# Reshaping a minibinder for an archaeal peptidase domain

The target is a peptidase S24/S26A/S26B/S26C domain-containing protein from a Candidatus Woesearchaeota archaeon; the sequence may represent just one domain.

Target sequence: MIKRFKVNGHSMEPAFYDGDNLIFSSLFFNLNEGDVIVFNSDGRDYLKRIKKAAGNQLVVSGDNKSHSRTFNISSNKIKGKLLMKY

The site brings together the target's N-terminal strand, its C-terminal strand and a loop bearing leucine and phenylalanine. The binder is a 94-residue miniprotein with three helices and a short strand.

Starting binder: QFFFHLLREFLEKLLGIEAAALFFERPVQVGKENIPAFIEFLRRLIRAIKNNRSRIEERLKESGLDGFLEITLKFLEEFADILDEILEEYRRRQ

Every structure and binding outcome described here is a computational prediction, not a measurement. Each design mutates the working design, the best so far, and is compared with it.

## Design 1

The binder takes Glu9 to Met, Phe38 to Ala and Glu78 to Lys. Glu9 grazes target Phe29, Asn30 and Lys81, Phe38 brushes target Met84, and Glu78 hydrogen-bonds to the backbone of target Met1 and Ile2.

Predicted affinity falls, so the starting binder stays. The pose shifts, Met9 and Ala38 make no lasting contact, and Lys78 merely rests on target Ile2. Lysine cannot accept backbone hydrogen bonds as a carboxylate does, which may contribute.

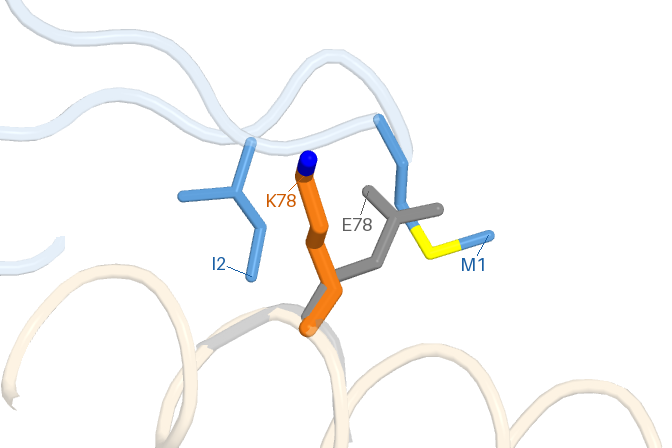
Binder Glu78 to Lys beside target Met1 and Ile2, with the old side chain gray, the new one orange and target residues blue. These views use one predicted model apiece and draw its polar contacts as dashes; the text goes by what most predictions agree on, which may be fewer bonds.

## Design 2

Phe2 to Lys changes a binder residue clear of the target, while Phe68 to Met changes one in helix 3 that lies against target Phe29.

Predicted affinity is essentially unchanged, and neither is kept. Lys2 stays clear and Met68 still meets target Phe29, suggesting that a flexible nonpolar chain can replace the ring.

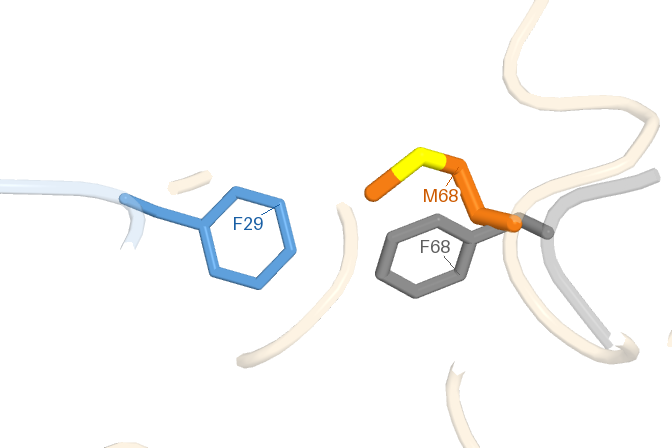
Binder Phe68 to Met beside target Phe29.

## Design 3

Glu9 to Ser joins Ile82 to Arg and Glu89 to Ser. In helix 3, Ile82 covers target Ile2, Lys3 and Arg4, and Glu89 forms a salt bridge with target Arg4.

The combination is predicted to impair binding severely and is dropped. Neither serine holds a contact, and Arg82 reaches only target Ile2. Removing an acid while adding a base probably suits this positively charged strand poorly.

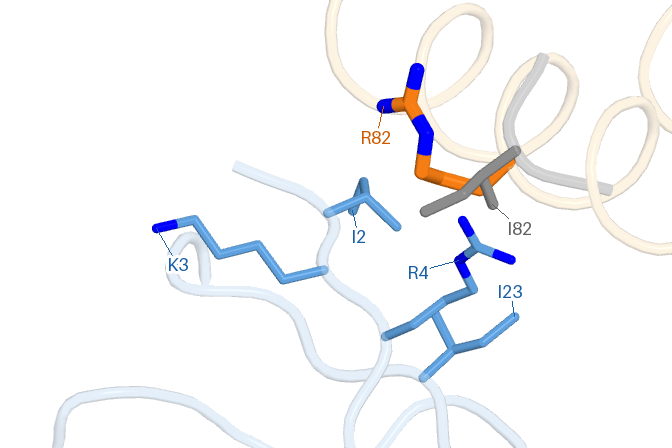
Binder Ile82 to Arg with target Ile2, Lys3, Arg4 and Ile23.

## Design 4

The mutations are Lys13 to Phe, Glu89 to Gln and Tyr90 to Glu. Binder Lys13 leans on target Phe29, Glu89 pairs with target Arg4, and Tyr90 skims target Tyr86.

This scores below the working design and is set aside. In a shifted pose, Phe13 and Glu90 have no stable partner. Gln89 hydrogen-bonds to target Arg4 but lacks the charge for a salt bridge, one plausible cost among several.

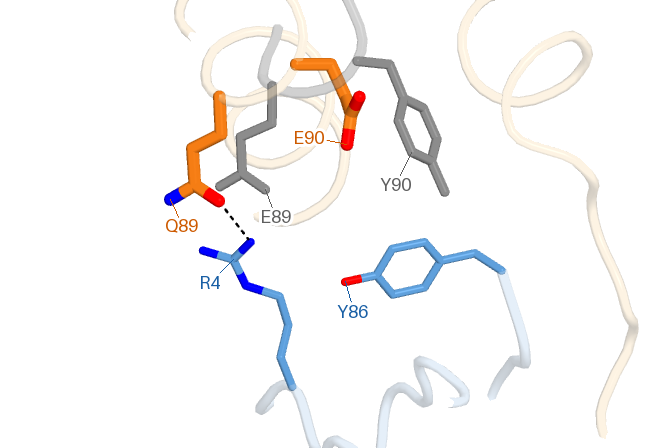
Binder Glu89 to Gln and Tyr90 to Glu with target Arg4 and Tyr86.

## Design 5

Here Glu9 to Gln, at the interface rim, accompanies Phe79 to Leu. Binder Phe79 spans target Ile2, Leu83 and Met84.

Predicted binding holds level, and the working design stands. Leu79 retains only target Leu83, but binder Gln9 and Leu6 now lie against target Phe29, perhaps offsetting the smaller side chain.

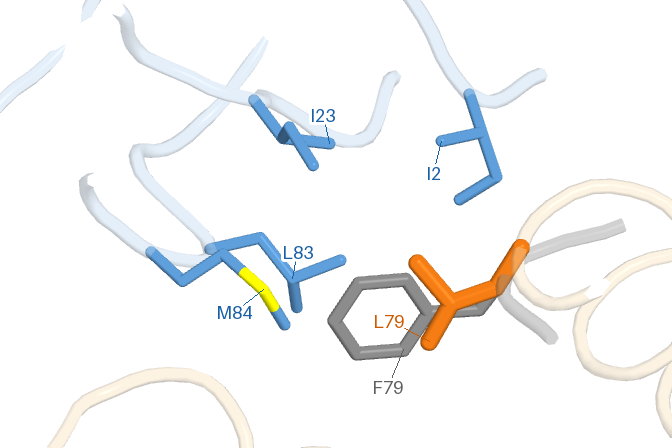
Binder Phe79 to Leu among target Ile2, Ile23, Leu83 and Met84.

## Design 6

Gln1 to Ile alters the binder's free N-terminus, Phe10 to Gln a ring resting on target Leu27 and Phe29, and Tyr90 to Leu a light contact with target Tyr86.

These mutations are expected to reduce affinity and are discarded. The pose moves, Ile1 just reaches target Phe29, and Gln10 and Leu90 lose contact. Polar glutamine is probably a poor substitute against that hydrophobic loop.

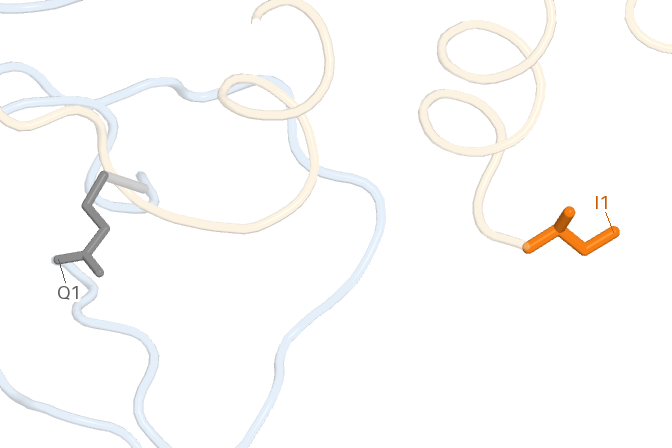
Binder Gln1 to Ile, with the old binder laid onto the new pose and no target residue near enough to draw.

## Design 7

Glu9 to Gln returns, with Phe75 to His and Glu85 to Asp. Binder Phe75 sits against target Met1, Ile2 and Leu83, while Glu85 grazes target Arg4.

The design scores alongside the working design and is not adopted. Gln9 and Asp85 make no lasting contact. His75 keeps target Met1 and Ile2 and trades Leu83 for Leu27, so a more polar ring appears tolerable.

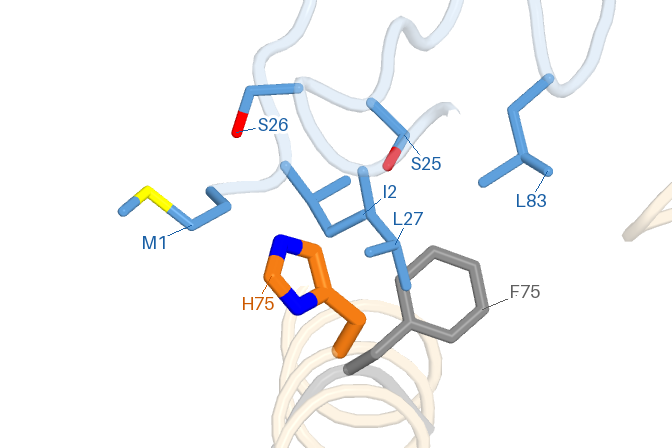
Binder Phe75 to His with target Met1, Ile2, Ser25, Ser26, Leu27 and Leu83.

## Design 8

This design combines Leu6 to Phe, Glu78 to Leu and Glu85 to Ala. Binder Leu6 nestles against target Phe28 and Leu83, Glu78 bonds to the target's N-terminal backbone, and Glu85 lies at the edge of target Arg4.

Predicted affinity falls sharply, and all are rejected. No reliable pose emerges, so the new contacts are unknown. Leucine cannot make the hydrogen bonds of Glu78, although crowding by Phe6 could also matter.

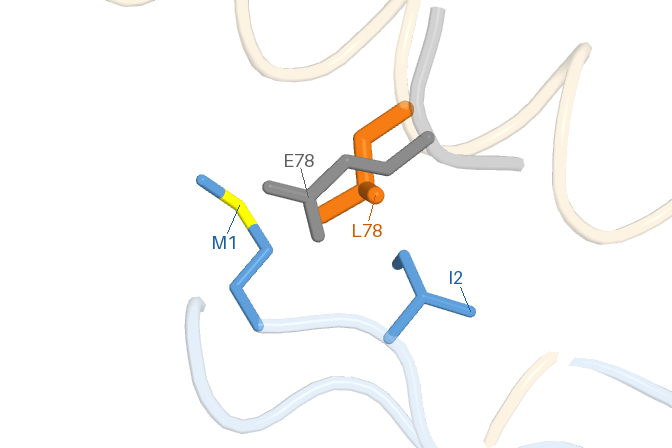
Binder Glu78 to Leu, laid onto the earlier design's pose, with target Met1 and Ile2.

## Design 9

Phe4 to Asn and Ala21 to Leu lie in helix 1, and Ile35 to Leu in helix 2. None of the old residues contacts the target consistently.

Predicted affinity rises, and this becomes the working design. The pose shifts, Leu35 brushes target Met84, and binder Val28 settles against that same methionine. Asn4 and Leu21 remain off the interface, so the benefit may come indirectly, from how the binder sits.

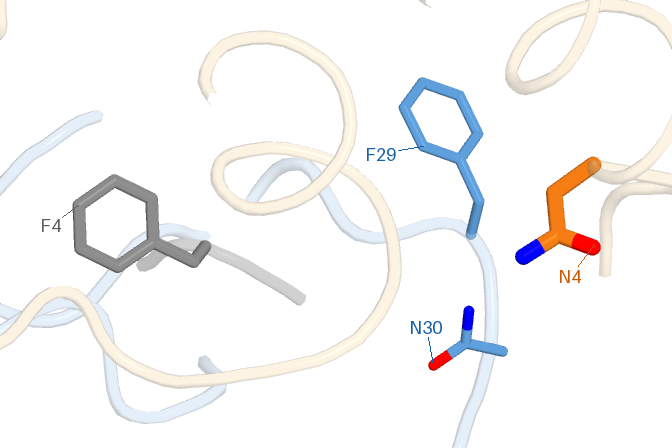
Binder Phe4 to Asn near target Phe29 and Asn30, with the old binder laid onto the new pose.

## Design 10

Gln1 to Asn and His5 to Lys affect binder residues without target partners. Phe79 to Leu again replaces the ring across target Ile2, Leu83 and Met84.

The set is predicted to impair binding and is not retained. Leu79 keeps only target Ile2; binder Val28 and Leu83 leave target Met84 as Phe38 moves onto it. Given design 5, any cost of leucine at 79 seems to depend on its surroundings.

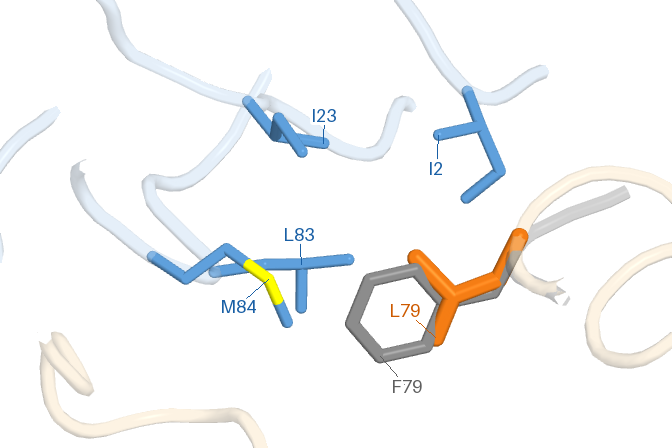
Binder Phe79 to Leu with target Ile2, Ile23, Leu83 and Met84.

## Design 11

Arg8 to Lys in helix 1 and Glu62 to Arg in helix 2 both change residues with no regular target contact.

Expected affinity barely moves, leaving the working design in place. Neither new side chain engages the target, which fits the result, although binder Phe79 slips off target Ile2.

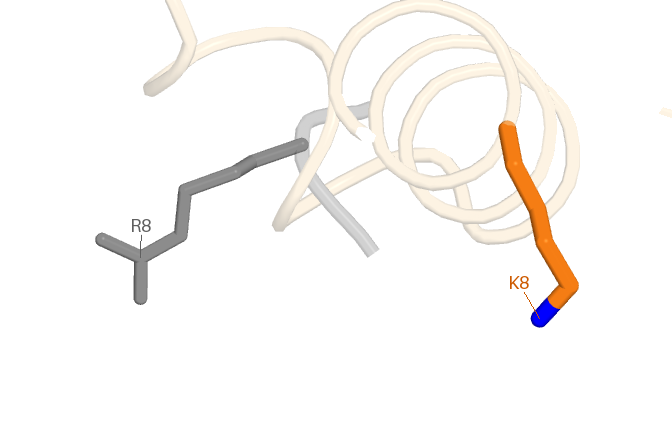
Binder Arg8 to Lys, with the old binder laid onto the new pose and no target residue within drawing range.

## Design 12

Helix 3 takes Ile71 to Val, Glu78 to Leu and Leu83 to Phe. These binder residues meet, respectively, target Leu27, the backbone of target Met1 and Ile2, and target Met84.

The design scores far below the working design and is abandoned. Its placement on the target is too uncertain to read contacts from. Sharing Glu78 to Leu with design 8 casts suspicion on that mutation, though it never appears alone.

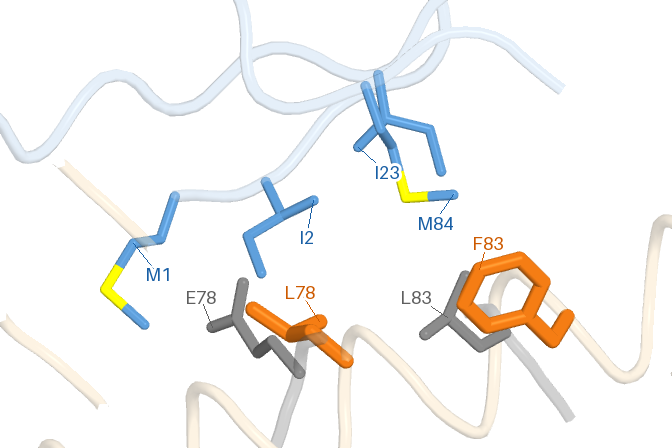
Binder Leu83 to Phe and Glu78 to Leu with target Met1, Ile2, Ile23 and Met84.

## Design 13

Phe23 to Tyr, off the interface, comes with Phe75 to Met and Glu89 to Arg. Binder Phe75 now touches target Met1, Ile2, Leu27 and Leu83, and Glu89 still pairs with target Arg4.

Together they are expected to reduce affinity greatly, and none is kept. Tyr23 finds no partner, Met75 loses target Leu83, and Arg89 puts positive charge beside target Arg4. That repulsion is a likely culprit, even as the binder's strand gains contacts with target Met84 and Lys85.

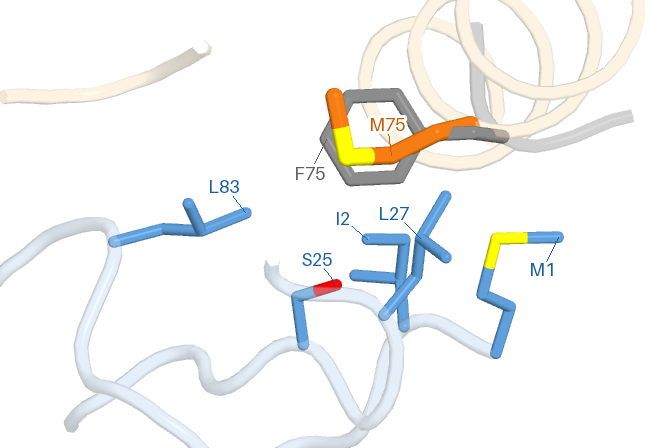
Binder Phe75 to Met with target Met1, Ile2, Ser25, Leu27 and Leu83.

## Design 14

Leu22 to Phe and Glu25 to Lys change helix 1 residues without firm target contacts. Leu35 to Thr changes one that brushes target Met84.

Predicted affinity drops steeply, so the working design is unchanged. None of the new residues holds the target, while binder Val30 gains contact with target Met84. These small differences do not explain so large a loss.

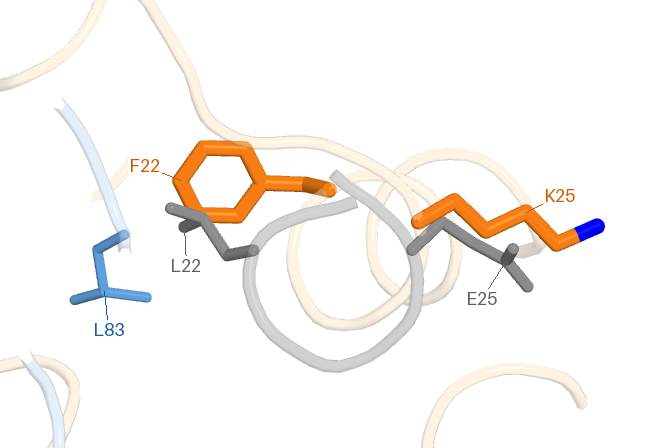
Binder Glu25 to Lys and Leu22 to Phe with target Leu83.

## Design 15

Gln1 to Asn is paired with Gly16 to Pro in helix 1. Neither binder position has a steady target partner.

The pair is predicted to improve binding and enters the working design. Neither gains a contact, so the interface offers no explanation. Proline restricts the backbone far more than glycine and might stiffen this stretch.

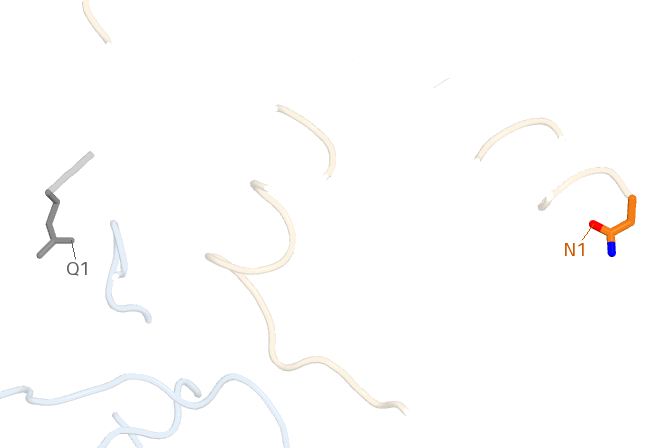
Binder Gln1 to Asn, with the old binder laid onto the new pose and no target residue close enough to show.

## Design 16

The mutations are Phe24 to Leu and Ile82 to Thr. Binder Phe24 rests on target Leu27 and Phe29, with a backbone hydrogen bond to target Lys81; Ile82 meets target Ile2 and Arg4.

Predicted affinity stays about the same, and the pair is left behind. Both replacements preserve those contacts, suggesting that smaller uncharged side chains suffice. Elsewhere, the binder's strand gains contacts while Glu78 loses its bond to target Ile2.

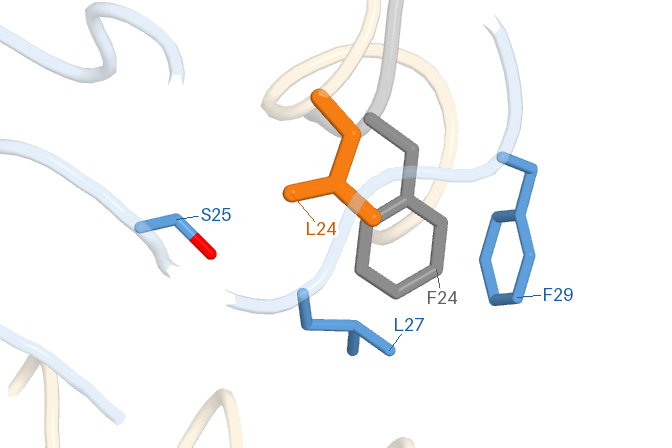
Binder Phe24 to Leu with target Ser25, Leu27 and Phe29.

## Design 17

Arg8 to Lys reappears, now with Leu73 to Asp in helix 3. Both original residues are clear of the target.

This scores well below the working design and goes no further. Neither new residue touches the target, but binder Lys74 and Glu78 lose their respective packing and hydrogen bond with target Met1, and Phe75 leaves target Leu83. Since Lys8 seemed harmless in design 11, aspartate, a poor helix former, may be unsettling helix 3.

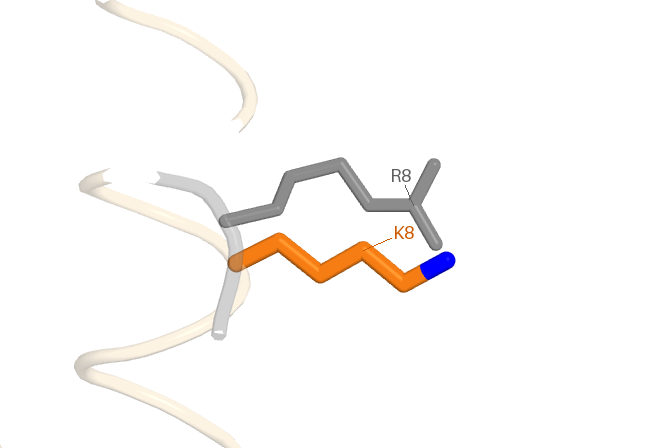
Binder Arg8 to Lys, with the old binder laid onto the new pose and no target residue near enough to include.

## Design 18

Arg8 to Lys is combined with Glu18 to Tyr in helix 1 and Thr72 to Ile in helix 3. None of the three has a persistent target contact.

The mutations are expected to enhance affinity and are carried forward. Lys8 and Tyr18 stay off the target, whereas Ile72 meets target Phe29, plausibly extending the hydrophobic cover of that ring. Binder Phe23 also reaches target Leu83, and Val28 and Gln29 engage target Lys85, but these contacts arose in design 17 too and cannot alone explain the gain.

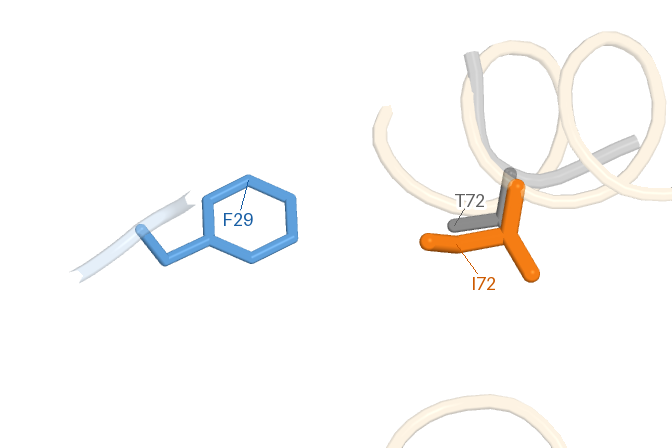
Binder Thr72 to Ile beside target Phe29.

## The resulting binder

Design 18 is the best overall, combining the mutations of designs 9, 15 and 18. It scores far above the starting binder, with a confidently predicted interface.

Final sequence: NFFNHLLKEFLEKLLPIYAALLFFERPVQVGKENLPAFIEFLRRLIRAIKNNRSRIEERLKESGLDGFLEIILKFLEEFADILDEILEEYRRRQ

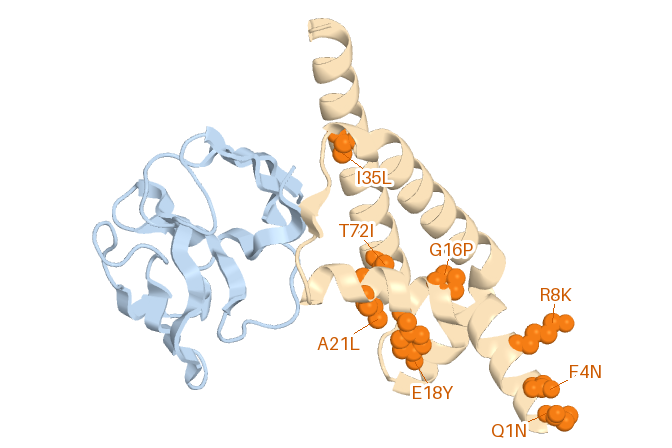
The whole final complex, with the target pale blue, the binder pale orange and side chains that differ from the start as orange spheres.

## What this target wants

The predictions favor a broad hydrophobic face. Binder Phe75, Phe79 and Leu83 together cover target Ile2, Leu83 and Met84, while Phe24, Phe68, Ile71 and Ile72 cover target Leu27 and Phe29. Met68, His75, Leu24 and Thr82 appear tolerable in the binder, and Leu79 only in some settings. The binder's strand adds backbone hydrogen bonds from Val28 and Val30 to the target's C-terminal strand, with both valines against target Met84.

The models also favor two acids on the binder: Glu78 for the target's N-terminal backbone and Glu89 for target Arg4. Every design replacing either scores lower, though always with other mutations present. They argue against positive charge at binder positions 82 and 89, leucine or lysine at 78, and aspartate at 73. Positions away from the target deserve care too, since mutations there accompany both predicted gains and large predicted losses.